The starting design was a nanobody set against an HTH marR-type domain-containing protein from Comamonadaceae.

Target sequence: MPNPDSTVRQLAALEQCLQISASHARIQRVLDEELGTYHGLSYSDFILLTRLLRADNQRLQVSALVPTMGVQASAVVRQLLPLEKTGWLQRDTQPAADGKRYVRLRPAGMGRLNEATQTVQQACAALV

Starting nanobody: EVQLVESGGGLVQAGGSLRLSCVASGITISDHALAWYRQPPGNERDWVATIYEGLTAYADSVKGRFTVSRDNAKNTLYLQMNSLEPEDTATYYCWDFNEEIWGQGTLVTVSS

Structure prediction before any mutation:
Amino acid sequence: MPNPDSTVRQLAALEQCLQISASHARIQRVLDEELGTYHGLSYSDFILLTRLLRADNQRLQVSALVPTMGVQASAVVRQLLPLEKTGWLQRDTQPAADGKRYVRLRPAGMGRLNEATQTVQQACAALV
Amino acid sequence: EVQLVESGGGLVQAGGSLRLSCVASGITISDHALAWYRQPPGNERDWVATIYEGLTAYADSVKGRFTVSRDNAKNTLYLQMNSLEPEDTATYYCWDFNEEIWGQGTLVTVSS
Repeated sequence: MPNPDSTVRQLAALEQCLQISASHARIQRVLDEELGTYHGLSYSDFILLTRLLRADNQRLQVSALVPTMGVQASAVVRQLLPLEKTGWLQRDTQPAADGKRYVRLRPAGMGRLNEATQTVQQACAALV
Repeated sequence: EVQLVESGGGLVQAGGSLRLSCVASGITISDHALAWYRQPPGNERDWVATIYEGLTAYADSVKGRFTVSRDNAKNTLYLQMNSLEPEDTATYYCWDFNEEIWGQGTLVTVSS
């Protein structure tokens, strides 16, 4: 027989997951619109660039973006292509000494992220 | 000539504080991306902190203890180092991402 206390915790956890999902959808919609309007960026692009800024030496294995972005590795690679063309980030053309491919945030990308962060901060303050 | 000159290094006891400066000449660095790196004796150069305008980022080993800042009027980058540990012993270099130049370095020795 299921433990009644564990059933209550499972129902509460389901409700919390549903609330988090609804909040995420609202935040993503608002931030996509604001970033798109003022900076030509998606919220997904903003998250990727922010993860790079906060990484050691502003440099990450491409595979390390997969958990952050919540998508398959091929989707991360497709997202990086247009961002690389802007000069905001740069992918290694050769594997590093450890055999892994890295991506690095460039100064132009830091500048774009600085402007976008101000917009996101203001928009987030209105959402919460 | 464009150059970066670090200063403020020295010998300090564990738990102490030190403030490093990096003065740029021949260029204006106010809109540049800048960083501090350090090279422990016998080791490779490790990233410490990066600053671009209001954006800052830190290596995990220094978060909460070190603060990078800049004074645009003095064309100077700073690194405030608090709660120093012997593992922070290194030559500290400033780096300008836009010019792709290093400073000469300033030695920090933290004694136990």

Residues are numbered sequentially along each chain, without an antibody numbering scheme. All structures here were computed, and every gain or loss in binding is a prediction rather than a measurement.

The nanobody's CDR2 lay across a helical face of the target. Binder Y52 rested against target M110, G111 and N114, binder E53 hydrogen-bonded to N114, and binder L55 nestled among target L53, L113 and N114. Binder A57 also touched target L53, while T50 hydrogen-bonded to target Q58 and leaned on M110. Framework residues Y37 and W47 met the target loop spanning D56 to Q58. Binder A33, F97 and N98 gathered around target P107, and binder E100 formed a salt bridge with target R106.

## Candidate 1: A33P

A33P, in CDR1, was predicted to be harmful. The alanine had rested against target P107, but with proline the nanobody had no reliable placement. Proline restricts the backbone and removes an amide hydrogen, which may have disturbed this end of the loop.

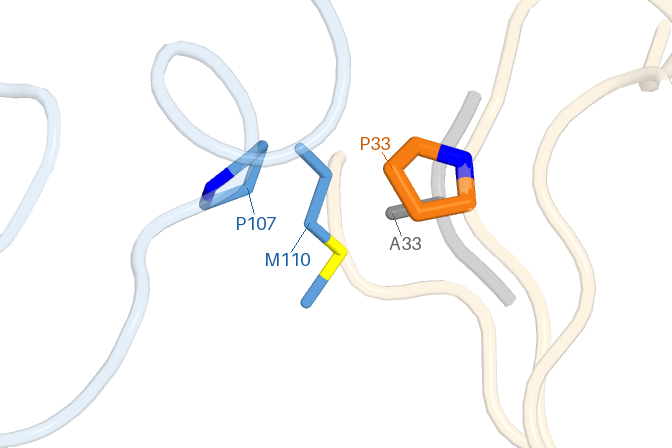
A33P beside target P107 and M110, with the old side chain in gray, the new one in orange and target residues in blue. Dashes in these pictures mark polar contacts in a single prediction; the text goes by what most predictions agree on, which may be fewer bonds.

## Candidate 2: G54V

The CDR2 substitution G54V was predicted to be helpful. Glycine had only grazed target N114, whereas the valine's backbone hydrogen-bonded to it. Binder E53 now lay against N114 and binder L55 reached target T117, although A33 lost its contact with target P107. Since the new bond came from the backbone, valine may have worked by steadying the loop against the helix. This candidate became the parent sequence.

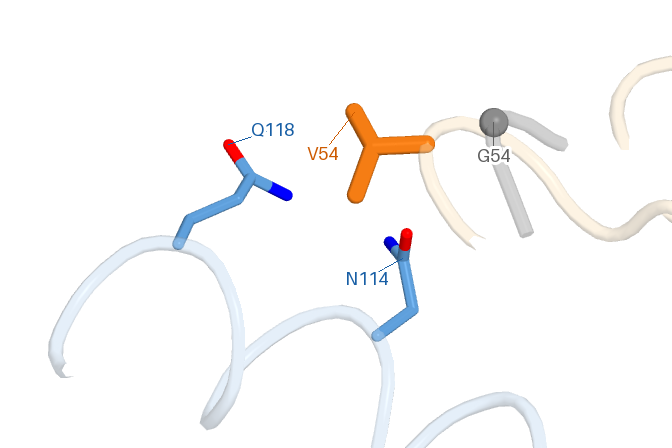
G54V with target N114 and Q118.

## Candidate 3: E53T

One position earlier in CDR2, E53T was predicted to be very harmful. Glutamate had lain against target N114, and no convincing complex emerged with threonine. A side chain that branches right beside the backbone may suit this turn poorly, though that remains a guess.

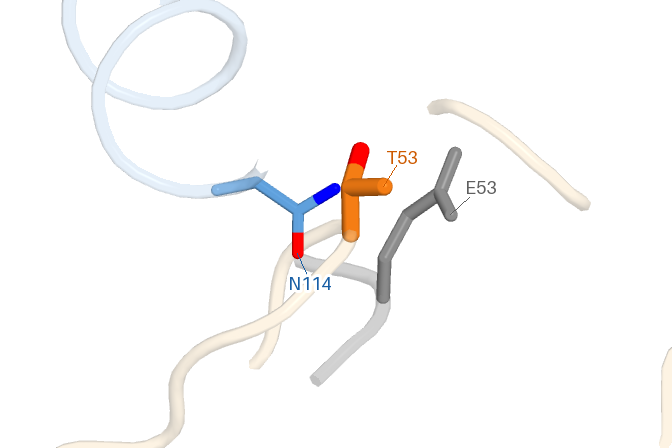
E53T near target N114, with the variant laid onto the earlier design's pose.

## Candidate 4: E53T and E100D

Pairing E53T with the CDR3 substitution E100D was predicted to be strongly harmful. The two glutamates had met target N114 and R106 respectively, and the variant could not be placed with confidence. Aspartate keeps the charge for a salt bridge but has a shorter reach. Because E53T was already damaging alone, little can be concluded about E100D.

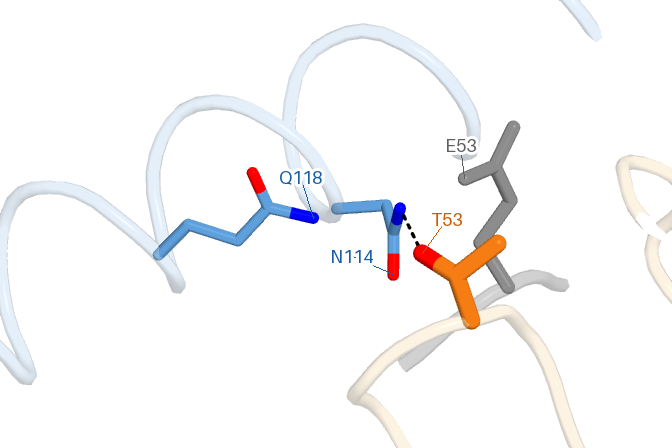
E53T with target N114 and Q118.

## Candidate 5: F97L

In CDR3, F97L was predicted to be harmful. Both phenylalanine and leucine lay against target M110, so the contacts alone did not explain the loss. An aromatic ring offers a broad, flat surface to methionine, and the smaller leucine may have covered it less well.

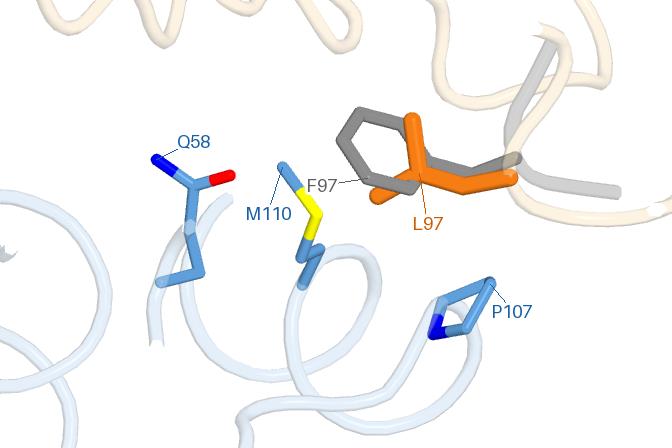
F97L among target Q58, P107 and M110.

## Candidate 6: A33G

Trimming CDR1 with A33G was also predicted to be harmful. Alanine and glycine each made only glancing contact with target M110, leaving no obvious cause at the interface. Glycine loosens the backbone while proline constrains it, so alanine may simply have supported the local shape better than either.

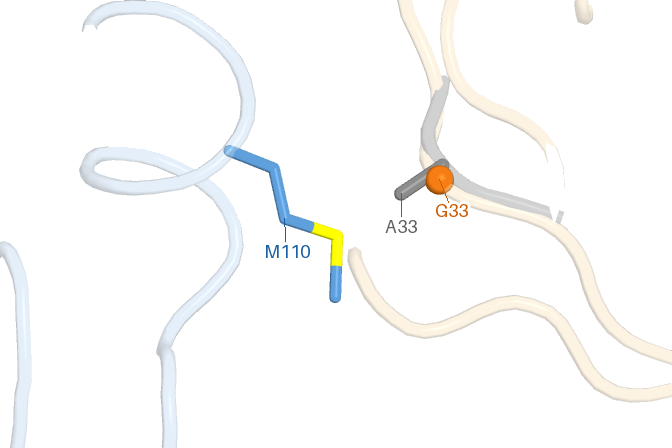
A33G next to target M110.

## Candidate 7: E53N and A57F

Two CDR2 substitutions, E53N and A57F, were together predicted to be very harmful. Binder E53 had touched target N114 and binder A57 had touched target L53, but the variant found no dependable binding position. Phenylalanine could have crowded a space suited to a methyl group, or asparagine could have unsettled the turn. Their effects could not be separated.

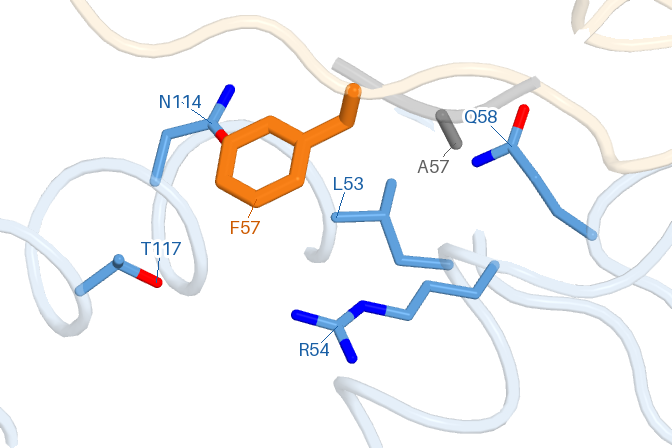
A57F with target L53, R54, Q58, N114 and T117.

## Candidate 8: E53Q and V54G

E53Q combined with V54G was predicted to be strongly harmful. Glutamine hydrogen-bonded to target N114, where the parent's glutamate had simply rested, and binder A33 regained target P107. However, the restored glycine lost the backbone bond to N114, and binder L55 let go of target T117. Undoing the earlier valine probably contributed, although the glutamine may have carried its own cost.

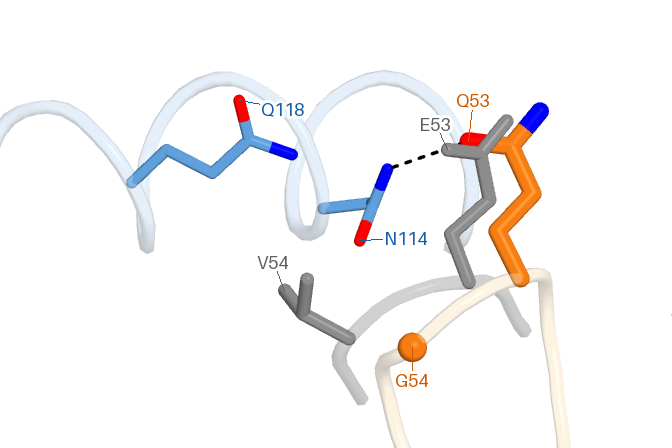
E53Q and V54G beside target N114 and Q118.

## Candidate 9: Y52F and E53G

Together, the CDR2 substitutions Y52F and E53G were predicted to be helpful. Phenylalanine kept the tyrosine's contacts with target M110 and G111 but no longer reached N114. Glycine only brushed N114, while binder V54 gained contact with target T117.

Removing a hydroxyl and a charged side chain may have let the loop settle against the helix with fewer polar groups to bury. Neither substitution was tested alone, so the credit belongs to the pair, and both were carried into the new parent sequence.

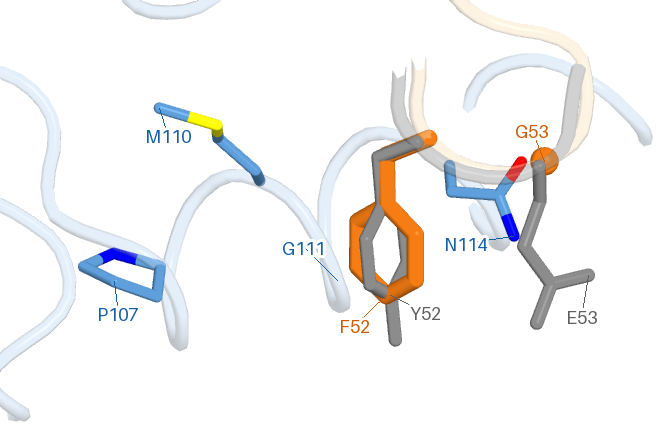
Y52F and E53G with target P107, M110, G111 and N114.

## Candidate 10: L55D

L55D, in CDR2, was predicted to be severely harmful. Leucine had fitted among target L53, L113, N114 and T117, and with aspartate there was no credible docked arrangement. The two target leucines make this patch largely hydrophobic, so a short, charged side chain would probably give up water with little in return.

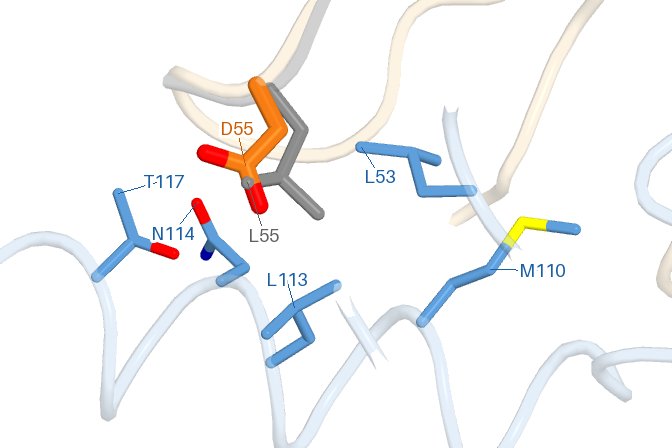
L55D among target L53, M110, L113, N114 and T117, with the variant laid onto the earlier design's pose.

## Candidate 11: G53H

Returning a side chain to the CDR2 turn with G53H was predicted to be very harmful. Histidine pressed against target N114, which glycine had only skimmed, and binder F52 also reached N114. Meanwhile, binder F97 lost target P107. Extra contact at this turn may have shifted the nanobody at the expense of its fit elsewhere.

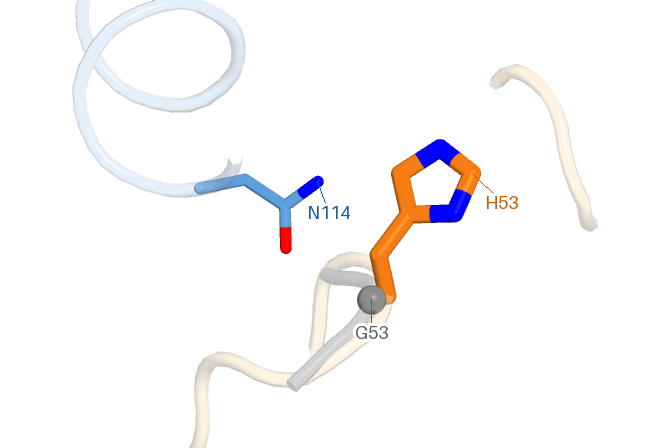
G53H beside target N114.

## Candidate 12: G53I

At the same position, G53I was predicted to be highly harmful. Glycine's light touch on target N114 gave way to a complex too uncertain to interpret. Isoleucine branches near the backbone, as threonine does, and may have strained the turn. Size alone seems an incomplete explanation, since earlier parents had accommodated glutamate here.

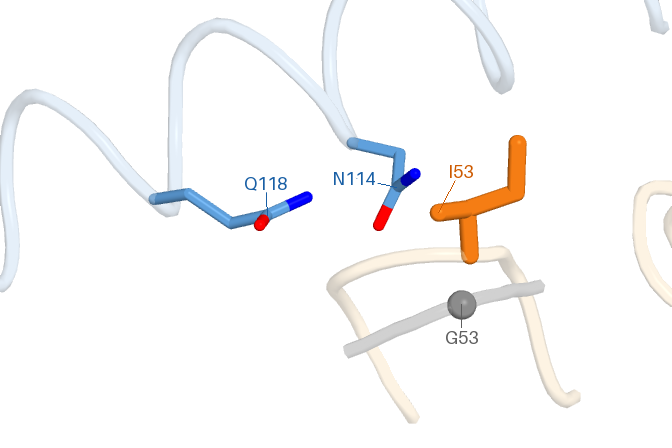
G53I near target N114 and Q118, with the variant laid onto the earlier design's pose.

## Candidate 13: T50N and L55M

The CDR2 pair T50N and L55M was predicted to be very harmful. Threonine had hydrogen-bonded to target Q58, and leucine had filled the patch around target L53 and L113. The variant had no trustworthy placement. Asparagine is still polar and methionine still hydrophobic, but both differ in shape from the residues they replaced, and either could have spoiled the fit.

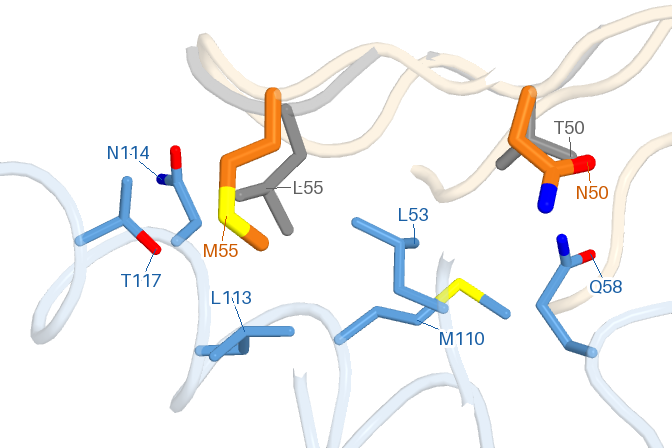
L55M and T50N with target L53, Q58, M110, L113, N114 and T117, the variant laid onto the earlier design's pose.

## Candidate 14: L55N and F97W

L55N in CDR2 with F97W in CDR3 was predicted to be strongly harmful. The parent's leucine had met the target's L53 and L113 patch, and its phenylalanine had covered target P107 and M110. No clear binding mode emerged for the variant. Asparagine brought polarity to a greasy surface and tryptophan added bulk, so either or both could have been responsible.

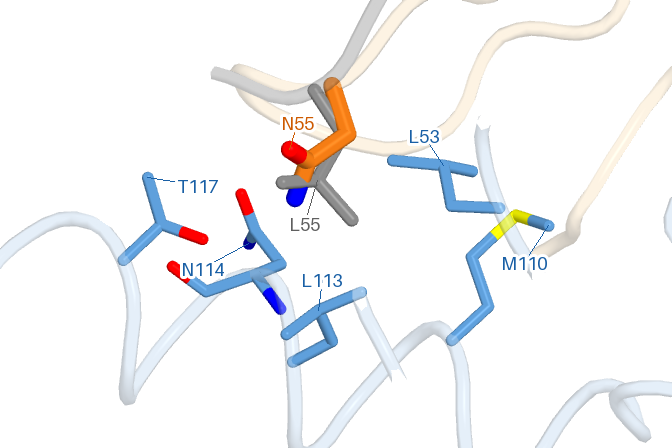
L55N among target L53, M110, L113, N114 and T117.

## Candidate 15: T50S

Even the conservative CDR2 substitution T50S was predicted to be harmful. Threonine had both rested against target Q58 and hydrogen-bonded to it, whereas serine made only faint contact. Serine retains the hydroxyl, which suggests that threonine's methyl group helped to fill the space and orient the bond.

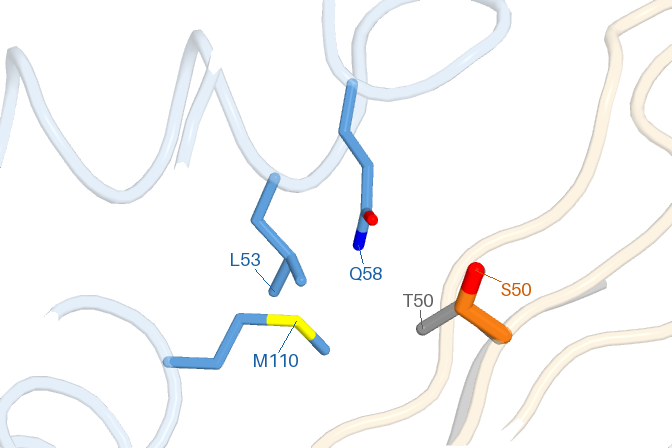
T50S with target L53, Q58 and M110.

## Candidate 16: L55E

Back in CDR2, L55E was predicted to be severely harmful. The nanobody adopted a different pose, in which glutamate formed salt bridges with target R104 and R106 and touched P107. The leucine's contacts with target L53, L113, N114 and T117 were gone. As with aspartate, a charge seemed ill suited to the original patch, and the new salt bridges did not make up for leaving it.

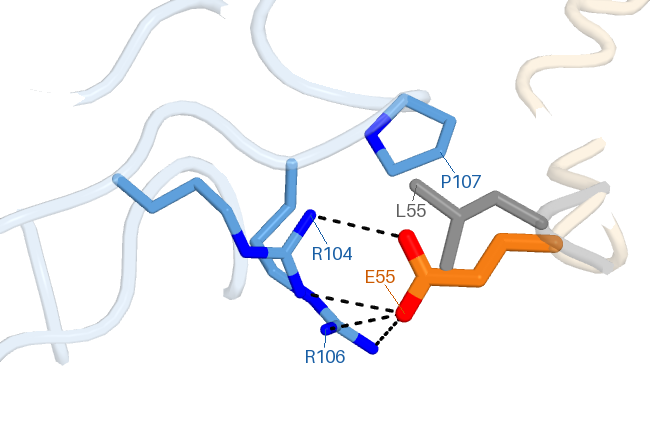
L55E near target R104, R106 and P107, with the old binder laid onto the new pose.

## Candidate 17: V54L and F97R

Combining V54L in CDR2 with F97R in CDR3 was predicted to be very harmful. Leucine kept the backbone bond to target N114 and the contact with Q118, but lost T117. Arginine left target P107 and M110, hydrogen-bonded to the backbone of target L105, and lay against the similarly charged target R104. Binder W47 also lost target Q58. Charge repulsion and reduced hydrophobic contact are both plausible causes, though neither substitution was isolated.

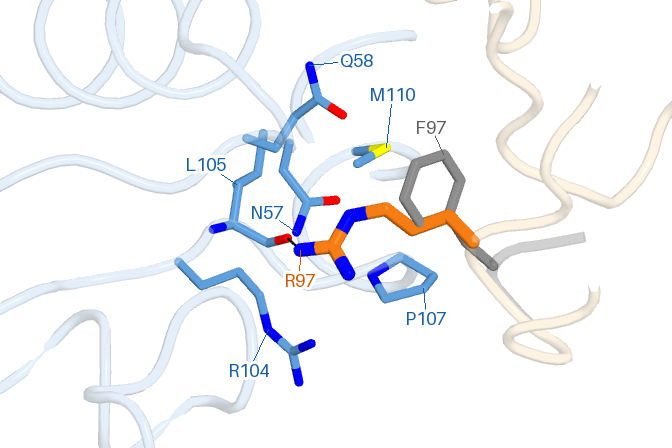
F97R with target N57, Q58, R104, L105, P107 and M110.

## Candidate 18: F97N and N98Y

The neighboring CDR3 substitutions F97N and N98Y were predicted to be highly harmful. Both original residues had touched target P107, with F97 also covering M110, and the variant's position on the target was unresolved. Moving the aromatic ring along by one residue apparently did not reproduce that fit, although the loss cannot be assigned to either change.

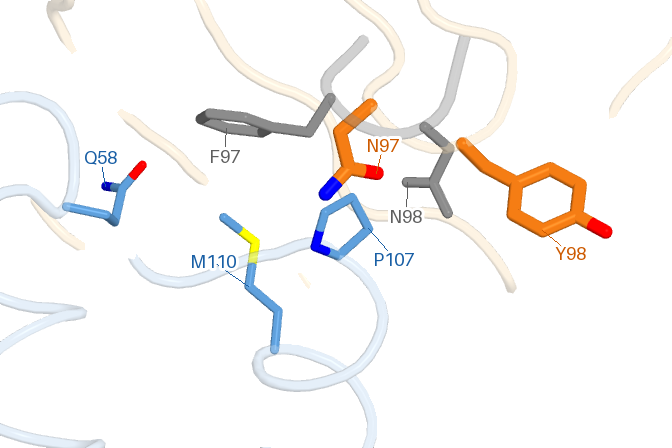
F97N and N98Y near target Q58, P107 and M110.

## Candidate 19: A57D

A57D, in CDR2, was predicted to be strongly harmful. Alanine had sat against target L53 and R54. Aspartate might in principle pair with that arginine, yet no well-defined complex resulted. The space may be too tight for a larger side chain, or too close to the target leucine for a charge.

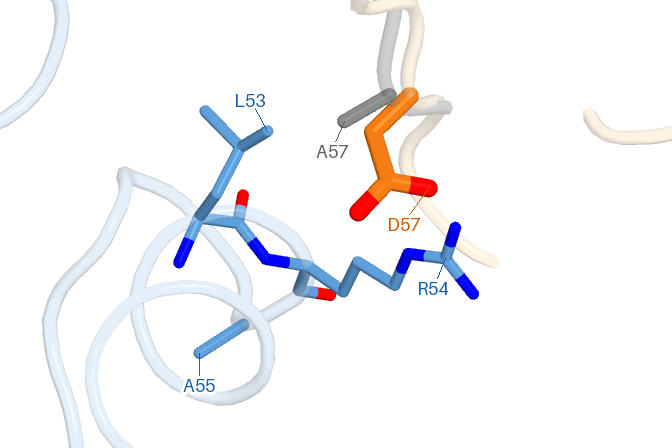
A57D beside target L53, R54 and A55.

## The resulting design

The best design overall was candidate 9, carrying Y52F, E53G and G54V. It was predicted to bind far better than the starting nanobody, with moderate confidence in the modelled interface.

Final sequence: EVQLVESGGGLVQAGGSLRLSCVASGITISDHALAWYRQPPGNERDWVATIFGVLTAYADSVKGRFTVSRDNAKNTLYLQMNSLEPEDTATYYCWDFNEEIWGQGTLVTVSS

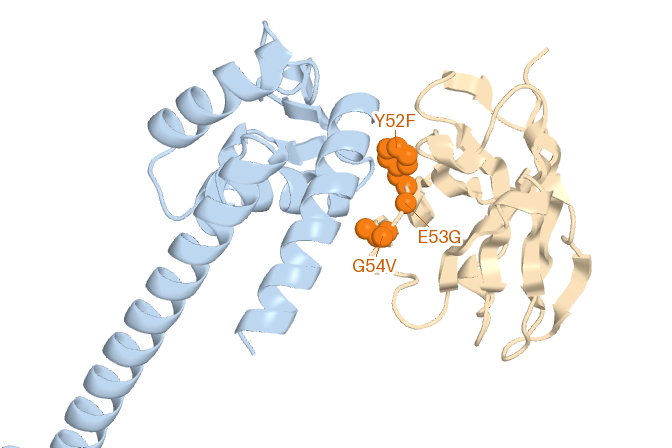
The whole final complex, with the target in pale blue, the binder in pale orange and the side chains that differ from the start as orange spheres.

## What this target wants

The predictions favored a compact, mostly hydrophobic CDR2 against the target helix running from M110 to Q118. Binder L55 was central, meeting target L53, L113, N114 and T117. Binder V54 supplied a backbone hydrogen bond to N114 and contact with T117 and Q118. Phenylalanine at binder position 52 covered M110 and G111, and glycine followed it at 53, although those two were favored only as a pair.

Around this core, the models preferred threonine at binder position 50 for target Q58, small alanines at 33 and 57, and phenylalanine at 97 over target P107 and M110. Binder Y37 and W47 held the target's D56 to Q58 loop, N98 touched P107, and E100 paired with R106. These four were never changed alone, so their individual importance remained untested.

The predictions argued against acidic residues at binder positions 55 and 57, branched side chains or histidine at 53, proline or glycine at 33, and trimming T50 or F97. Arginine at 97, near target R104, was also suspect. New salt bridges or hydrogen bonds did not improve predicted binding when they came with a loss of the close hydrophobic fit.